# Mutations in a minibinder against virginiamycin B lyase

The target was virginiamycin B lyase from an Actinomycetes bacterium.

Target sequence: MTEFSAGITVGSYPVGIAAGADGNLWFTELGGPRIGRITPLGVVTEFSAGITALSGPTRLAPGPDGNMWFTEDNGGQIGRITTGVVPPAKPVVSWSSKSRTRSVTARIKPVAGVTYTLTARRGAKLKTGTCRNVTVKVGARRVARRSCTLKLAKGTWLASVTAVKSSLTGQANSRRFTFR

Starting binder sequence: DYQVGILDMEKDGYYIMDLILFDANGKVVEKEEFKDKDLKKVKKEVVKKVDTFPISKEQKEDLKKYILS

The two are predicted to dock like this:
Amino acid sequence: MTEFSAGITVGSYPVGIAAGADGNLWFTELGGPRIGRITPLGVVTEFSAGITALSGPTRLAPGPDGNMWFTEDNGGQIGRITTGVVPPAKPVVSWSSKSRTRSVTARIKPVAGVTYTLTARRGAKLKTGTCRNVTVKVGARRVARRSCTLKLAKGTWLASVTAVKSSLTGQANSRRFTFR
Amino acid sequence: DYQVGILDMEKDGYYIMDLILFDANGKVVEKEEFKDKDLKKVKKEVVKKVDTFPISKEQKEDLKKYILS
């Protein structure tokens, strides 16, 4: 166990701690009030908010927006602080389907560091597509795409492409398909 | 890189948002309080201020999305 005290203000009372989407540990200091950040290499930064009437931050957790969220002592106030990491953008998708084989294809413009998943849902049924990297011609250029395909039973399905970066999920790109 | 802090409060029938800009060392560069009985007005003014901050377009859009939601 490594103890990190360098850069922490004397008289602080660390209360909550959690990992952020940026790969750092974030913590609350009741005695400041302050929010602290510790890098994997042990570099501490303290964010002194100068909060007026509030007692101090207590609980802290990462949010779906990529920010750290924290509560104040009295429970009536909520705070957040940015980490510099945000959810990935909504995927850019070219959708196609083939009625004869009841297949759906999503051709996705990939973004570095982003993982893509194709799913389709009909009621309680969930299907997951198979994805591969392909090269396509756009005008005179050859560009990379992520191509995901799945076969579906008859019925109406909601197909969705979801993107994940740094454990943050972005808004899905969805389209309904009906197969007879 | 800069970081942004936001505190949401309700007090005495008012909606209050504190908006704080921190530098790379965690020091406050800018702090402003927005207070009104109309939450939509508070959110609108906070969003307007966020657009002036020296942070990325992606960070601005993420912040504004969750402020306006």
């Amino acid at each position: 166990m490594t103890e990190f005290s360098a850069g922490i203000t004397v008289g602080s009372y660390p209360v909550g701690i959690a990992a952020g989407a940026d790969g750092n540990l974030w913590f609350t200091e009741l005695g400041g009030p302050r929010i602290g950040r510790i890098t994997p290499l042990g570099v501490v930064t303290e964010f002194s908010a100068g909060i007026t009437a509030l007692s101090g931050p207590t609980r802290l957790a990462p949010g779906p927006d990529g920010n750290m969220w924290f509560t104040e002592d009295n429970g009536g106030q909520i705070g957040r602080i940015t980490t510099g990491v945000v959810p990935p953008a909504k995927p850019v998708v070219s959708w196609s389907s083939k009625s004869r084989t009841r297949s759906v294809t999503a051709r996705i413009k990939p973004v570095a560091g982003v993982t893509y998943t194709l799913t389709a849902r009909r009621g309680a049924k969930l299907k997951t597509g198979t994805c591969r990297n392909v090269t396509v011609k756009v005008g005179a250029r050859r560009v990379a795409r992520r191509s995901c395909t799945l076969k579906l039973a008859k019925g109406t399905w909601l197909a969705s492409v979801t993107a994940v970066k740094s454990s943050l999920t972005g808004q899905a790109n969805s389209r309904r398909f009906t197969f007879r | 890189d800069y970081q942004v802090g936001i505190l949401d409060m309700e007090k005495d029938g008012y909606y209050i948002m504190d908006l704080i800009l921190f530098d790379a060392n965690g020091k406050v560069v800018e702090k402003e309080e927005f207070k009104d009985k109309d939450l939509k007005k508070v959110k609108k003014e906070v969003v307007k201020k966020v657009d002036t901050f020296p942070i990325s377009k992606e960070q601005k859009e993420d912040l504004k999305k969750y402020i306006l939601s």

All structures were predicted, and each mutation's effect came from comparing computed interfaces rather than from measurement.

## Ile67→Leu

With Ile67→Leu in the binder's second helix, predicted affinity for the target stayed where it was. Both isomers only grazed target Arg80, and a new contact elsewhere, between binder Ile20 and target Ile51, brought no evident benefit. The starting design remained the parent, the best design so far and the basis for the next variant.

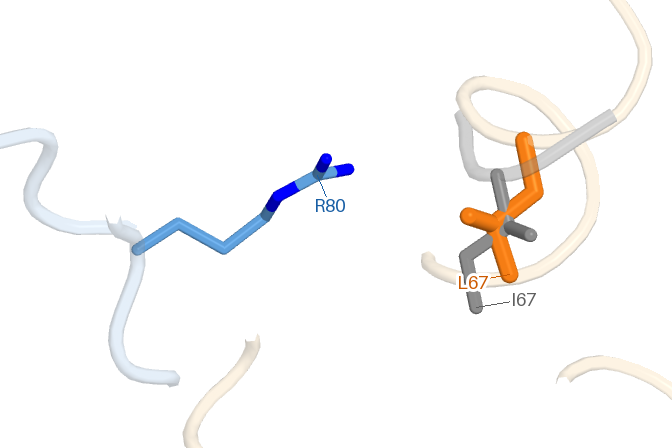
Ile67→Leu near target Arg80, with the old side chain in gray, the new one in orange and the target in blue. In every panel, a dashed line is a polar contact in that particular model; the text goes by what most predictions agree on, which may be fewer bonds.

## Gln3→Met and Gln59→Ala

The binder with Gln3→Met and Gln59→Ala was predicted to underperform the parent by a wide margin. In the first strand, Gln3 had rested against target Phe47 and Thr83 and hydrogen-bonded to Thr82; Gln59, in the second helix, had only skimmed the target. Losing the Gln3 amide may have mattered, but the variant could not be placed reliably and neither mutation was tested alone. Both were dropped.

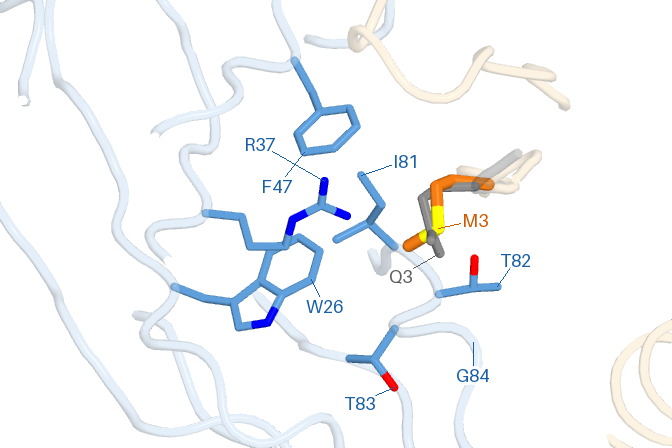
Gln3→Met, with target residues including Phe47, Thr82 and Thr83.

## Ile6→Gln and Phe22→Val

Our calculations indicated that Ile6→Gln with Phe22→Val strongly disfavored complex formation. First-strand Ile6 had lain against target Arg80 and paired with its backbone, while second-strand Phe22 had covered target Phe47 and Ile81. No trustworthy binding arrangement emerged, possibly because one hydrophobic side chain became polar and the other shrank. The parent was kept.

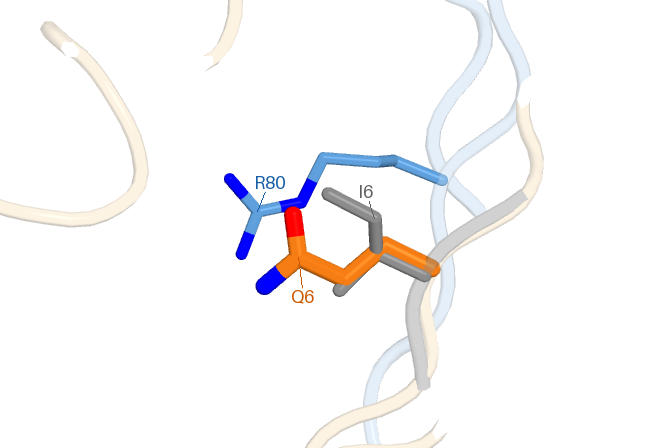
Ile6→Gln beside target Arg80, with the variant superimposed on the parent's pose.

## Gly5→Ala and Gln59→Leu

The predictions suggested that the variant with Gly5→Ala and Gln59→Leu might well bind more tightly than the parent. In the first strand, Ala5 packed against target Ile81, which glycine had scarcely reached. Binder Leu59 settled on target Thr82, replacing glutamine's glancing contacts with Gly84 and Val86. Added nonpolar contact at either site plausibly outweighed the loss of packing between binder Leu7 and target Ile51. This variant became the parent.

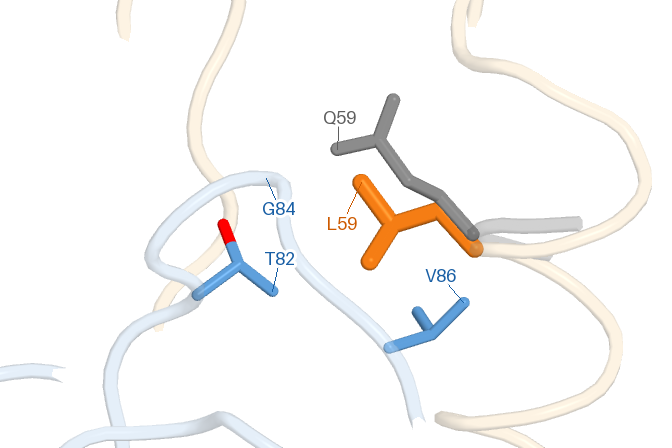
Gln59→Leu with target Thr82, Gly84 and Val86.

## Asp62→Asn

With Asp62→Asn in the second helix, the binder's computed affinity rose. Aspartate had held a negative charge close to target Asp65. The similarly sized but neutral asparagine hydrogen-bonded to that residue's backbone and stayed against target Val86. Relief of repulsion and the new bond probably explained the gain, although binder Leu7 lost contact with target Gly79. The mutation was carried forward.

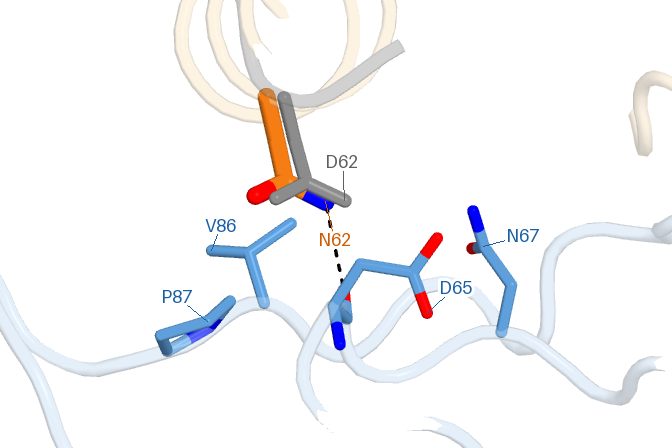
Asp62→Asn among target Asp65, Asn67, Val86 and Pro87.

## Ala5→Gln and Asp8→Ala

The binder carrying Ala5→Gln and Asp8→Ala fell far short of the parent in predicted binding. Gln5 reached target Phe70 as well as Ile81, but brought a polar amide to a hydrophobic surface. Further along the strand, Ala8 kept the backbone bond to target Ile78 but lost aspartate's salt bridge to Arg80. Binder Gln3, Val28 and Lys31 also lost contacts. Either mutation could have been responsible, and neither was retained.

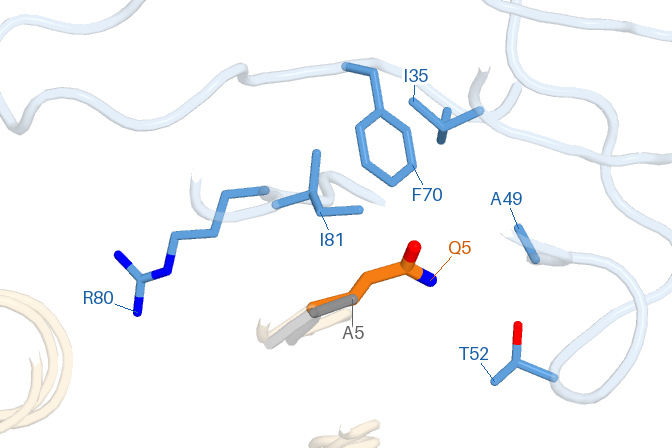
Ala5→Gln, with target residues including Phe70, Arg80 and Ile81.

## Gln3→Phe

By our calculations, Gln3→Phe was neutral toward complex formation. The ring kept the contact with target Phe47 and added Trp26 and Arg37, but gave up glutamine's hydrogen bond to Thr82. Broader packing seemed to offset the lost bond, and the parent kept Gln3.

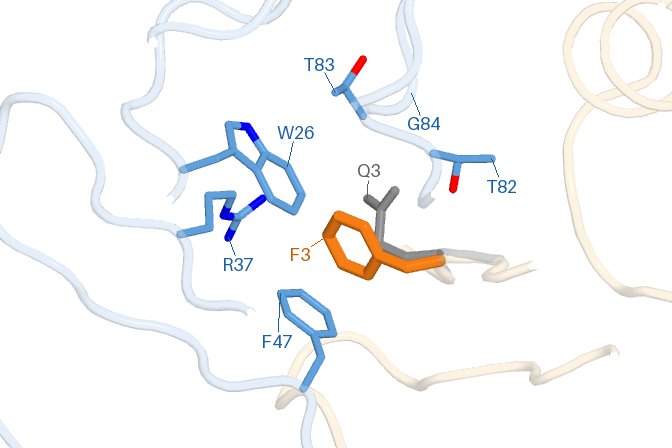
Gln3→Phe, with target residues including Trp26, Arg37, Phe47 and Thr82.

## Ala5→Leu and Tyr66→Glu

As modelled, the variant combining Ala5→Leu and Tyr66→Glu looked likely to bind more tightly than the parent. Leu5 extended from target Ile81 to Phe70, as glutamine had, but with a wholly nonpolar side chain. In the second helix, Tyr66 had leaned on target Asp65; Glu66 packed against target Trp69 and formed a salt bridge with Arg80, at the price of a like charge near Asp65.

Elsewhere, binder Gln3 and Leu7 gained contacts with target Ile81 and Ala53, respectively, while binder Ile20 left target Gly50. The two mutations' contributions could not be separated, and both entered the parent.

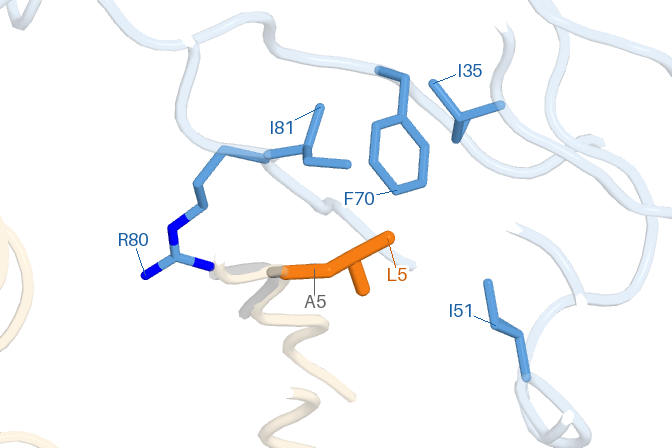
Ala5→Leu, with target residues including Phe70 and Ile81.

## Val28→Thr and Glu66→Arg

With Val28→Thr and Glu66→Arg, predicted affinity fell. In a binder loop, Thr28 exchanged valine's packing on target Ala49 for a hydrogen bond to its backbone. Arg66 stayed on target Trp69 but bridged to Asp65 instead of Arg80, and binder Asn62 gained a hydrogen bond to target Asn67. These apparently favorable contacts did not explain the decline, though the lost Arg80 pairing or valine packing may have been worth more. The parent stood.

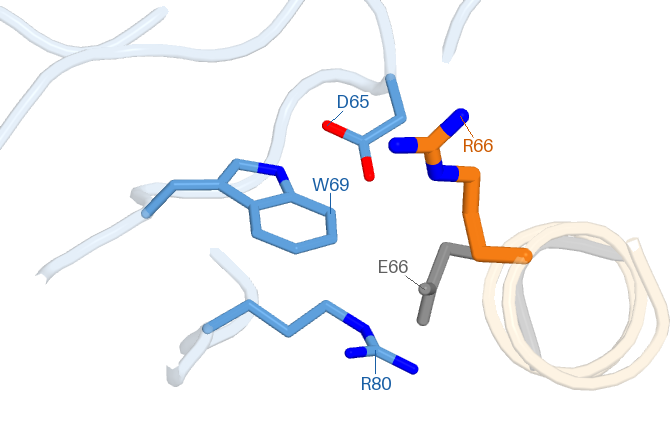
Glu66→Arg with target Asp65, Trp69 and Arg80.

## Lys31→His and Glu58→Tyr

The binder with Lys31→His and Glu58→Tyr roughly matched the parent in modelled binding. In the third strand, His31 lost lysine's hydrogen bond to target Thr52 and only brushed Thr52 and Ala53. Position 58, in the second helix, hardly reached target Val86 with either side chain. Both sites appeared peripheral, and neither mutation was adopted.

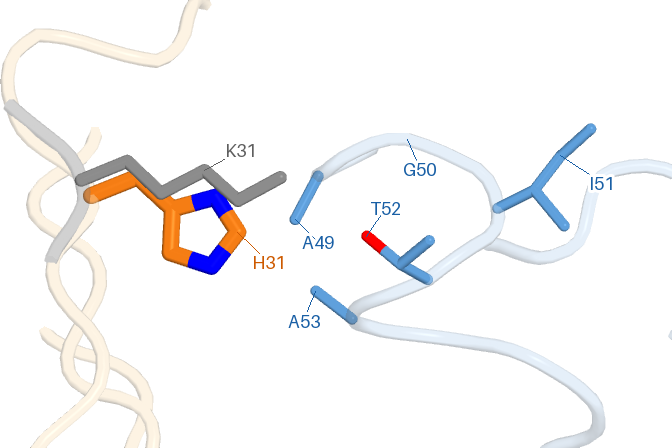
Lys31→His beside the target stretch from Ala49 to Ala53.

## Met9→Arg and Asp51→Glu

Our calculations indicated that Met9→Arg with Asp51→Glu neither favored nor disfavored the complex. First-strand Arg9 lay against target Gln77 as methionine had, perhaps because both are long and flexible. Position 51, in the first helix, made no consistent target contact before or after. Binder Leu7 lost its contact with target Ala53, and the parent went unchanged.

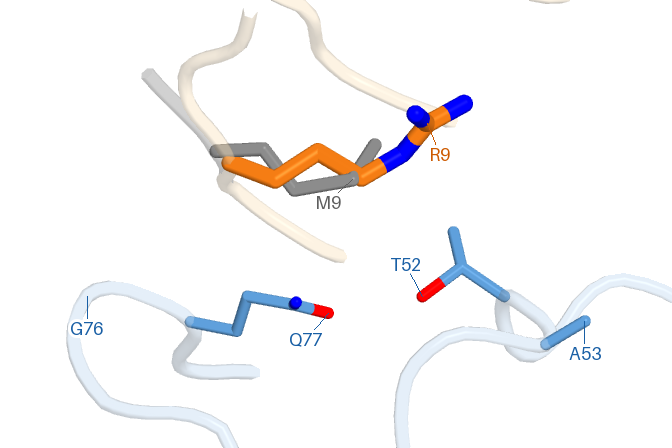
Met9→Arg with target Thr52, Ala53, Gly76 and Gln77.

## Leu7→Phe and Phe22→Leu

The variant with Leu7→Phe and Phe22→Leu was expected to bind much less tightly than the parent. The binder sat differently on the target. First-strand Leu7 had touched target Ala53, Phe70 and Glu72, whereas Phe7 met Ile35, Phe47 and Ile81. Binder Leu22 kept target Phe47 but lost Ile81. Either size change could have driven the rearrangement, and both were discarded.

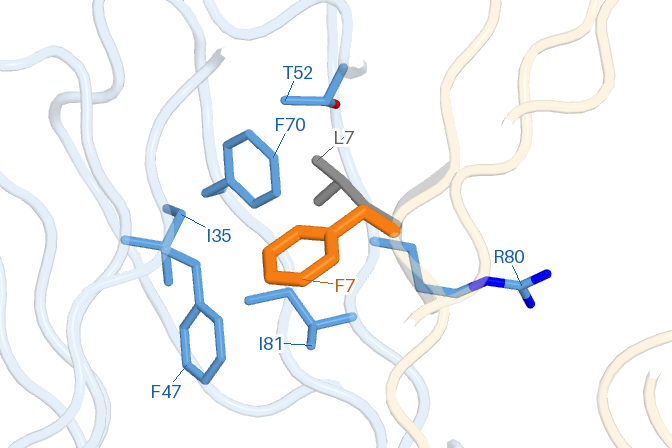
Leu7→Phe near target Ile35, Phe47, Phe70 and Ile81, with the parent superimposed on the new pose.

## Phe22→Leu

With Phe22→Leu alone, predicted affinity fell sharply. Leucine again touched target Phe47 without reaching Ile81, and the binder again shifted, so Leu7→Phe was not needed for such a loss. The larger aromatic ring probably held the binder in place by spanning both target residues, a reading also consistent with the earlier valine variant. Phe22 stayed.

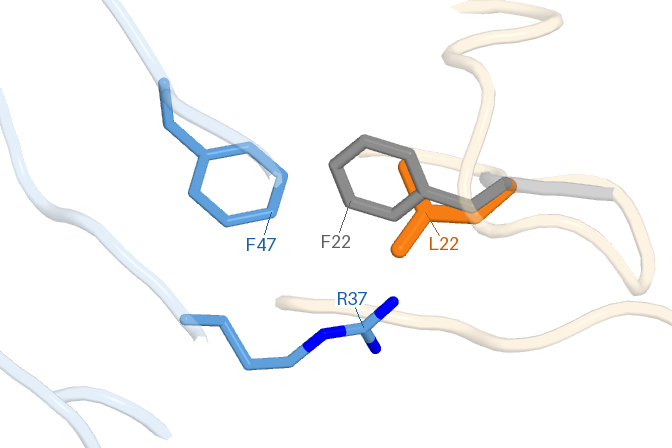
Phe22→Leu near target Arg37 and Phe47, with the parent overlaid on the new pose.

## Tyr2→Phe

The binder with Tyr2→Phe was computed to perform about as well as the parent. This loop residue made only marginal contact with target Thr82, with or without its hydroxyl, suggesting little role at the interface. The mutation was not kept.

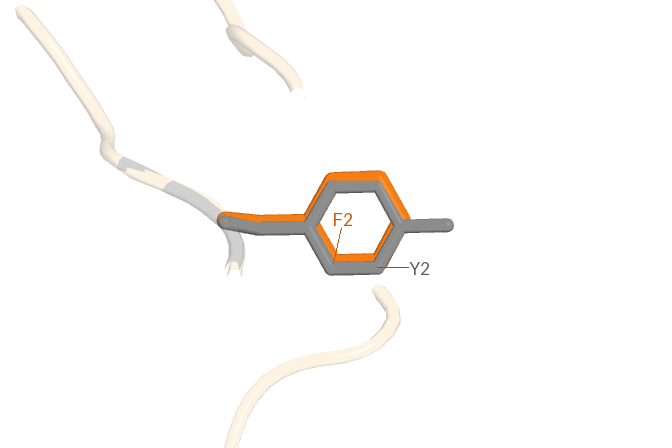
Tyr2→Phe, with no target residue near enough to be drawn.

## Asp8→Ile and Gly26→Ile

In our calculations, Asp8→Ile with Gly26→Ile heavily disfavored complex formation. Asp8 had bonded to the backbone of target Ile78 and formed a salt bridge with Arg80, while loop residue Gly26 had lightly touched target Thr45 through Ser48. Isoleucine could not supply that salt bridge and might have crowded the loop, but without a dependable model of the complex both explanations remained tentative. The parent was retained.

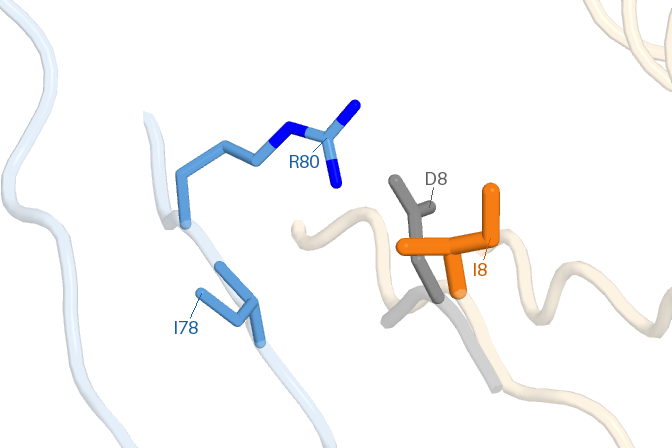
Asp8→Ile beside target Ile78 and Arg80, with the variant overlaid on the parent's pose.

## The final design and what the target favored

The best design carried Gly5→Leu (by way of alanine), Gln59→Leu, Asp62→Asn and Tyr66→Glu. Its interface was modelled with confidence, and its predicted binding was far better than that of the starting design.

Final binder sequence: DYQVLILDMEKDGYYIMDLILFDANGKVVEKEEFKDKDLKKVKKEVVKKVDTFPISKELKENLKKEILS

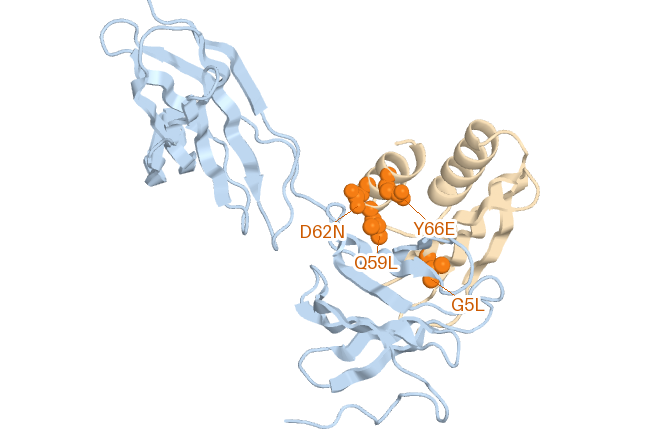
The final complex, with the target in pale blue, the binder in pale orange and side chains that differ from the start as orange spheres.

The predictions favored a binder strand whose backbone at positions 4, 6 and 8 paired with target Thr82, Arg80 and Ile78. Beside it, they favored hydrophobic cover for target Phe47, Phe70 and Ile81, supplied by leucines at binder positions 5 and 7 and, most clearly, phenylalanine at 22. Position 3 accepted either glutamine or phenylalanine.

On the second helix, the preferred combination was a nonpolar residue at 59 against target Thr82, a neutral amide at 62 beside target Asp65, and glutamate at 66, which joined binder Asp8 in pairing with target Arg80. Of these, only the gain at 62 was isolated. The substitutions tried at binder positions 2, 9, 31, 51, 58 and 67 made little difference.

The predictions argued most directly against shrinking binder Phe22 or leaving aspartate at 62. With less certainty, because the mutations came in pairs, they also argued against polar side chains at 5 and 6, removing the acid at 8, reversing the charge at 66 and adding bulk at 26.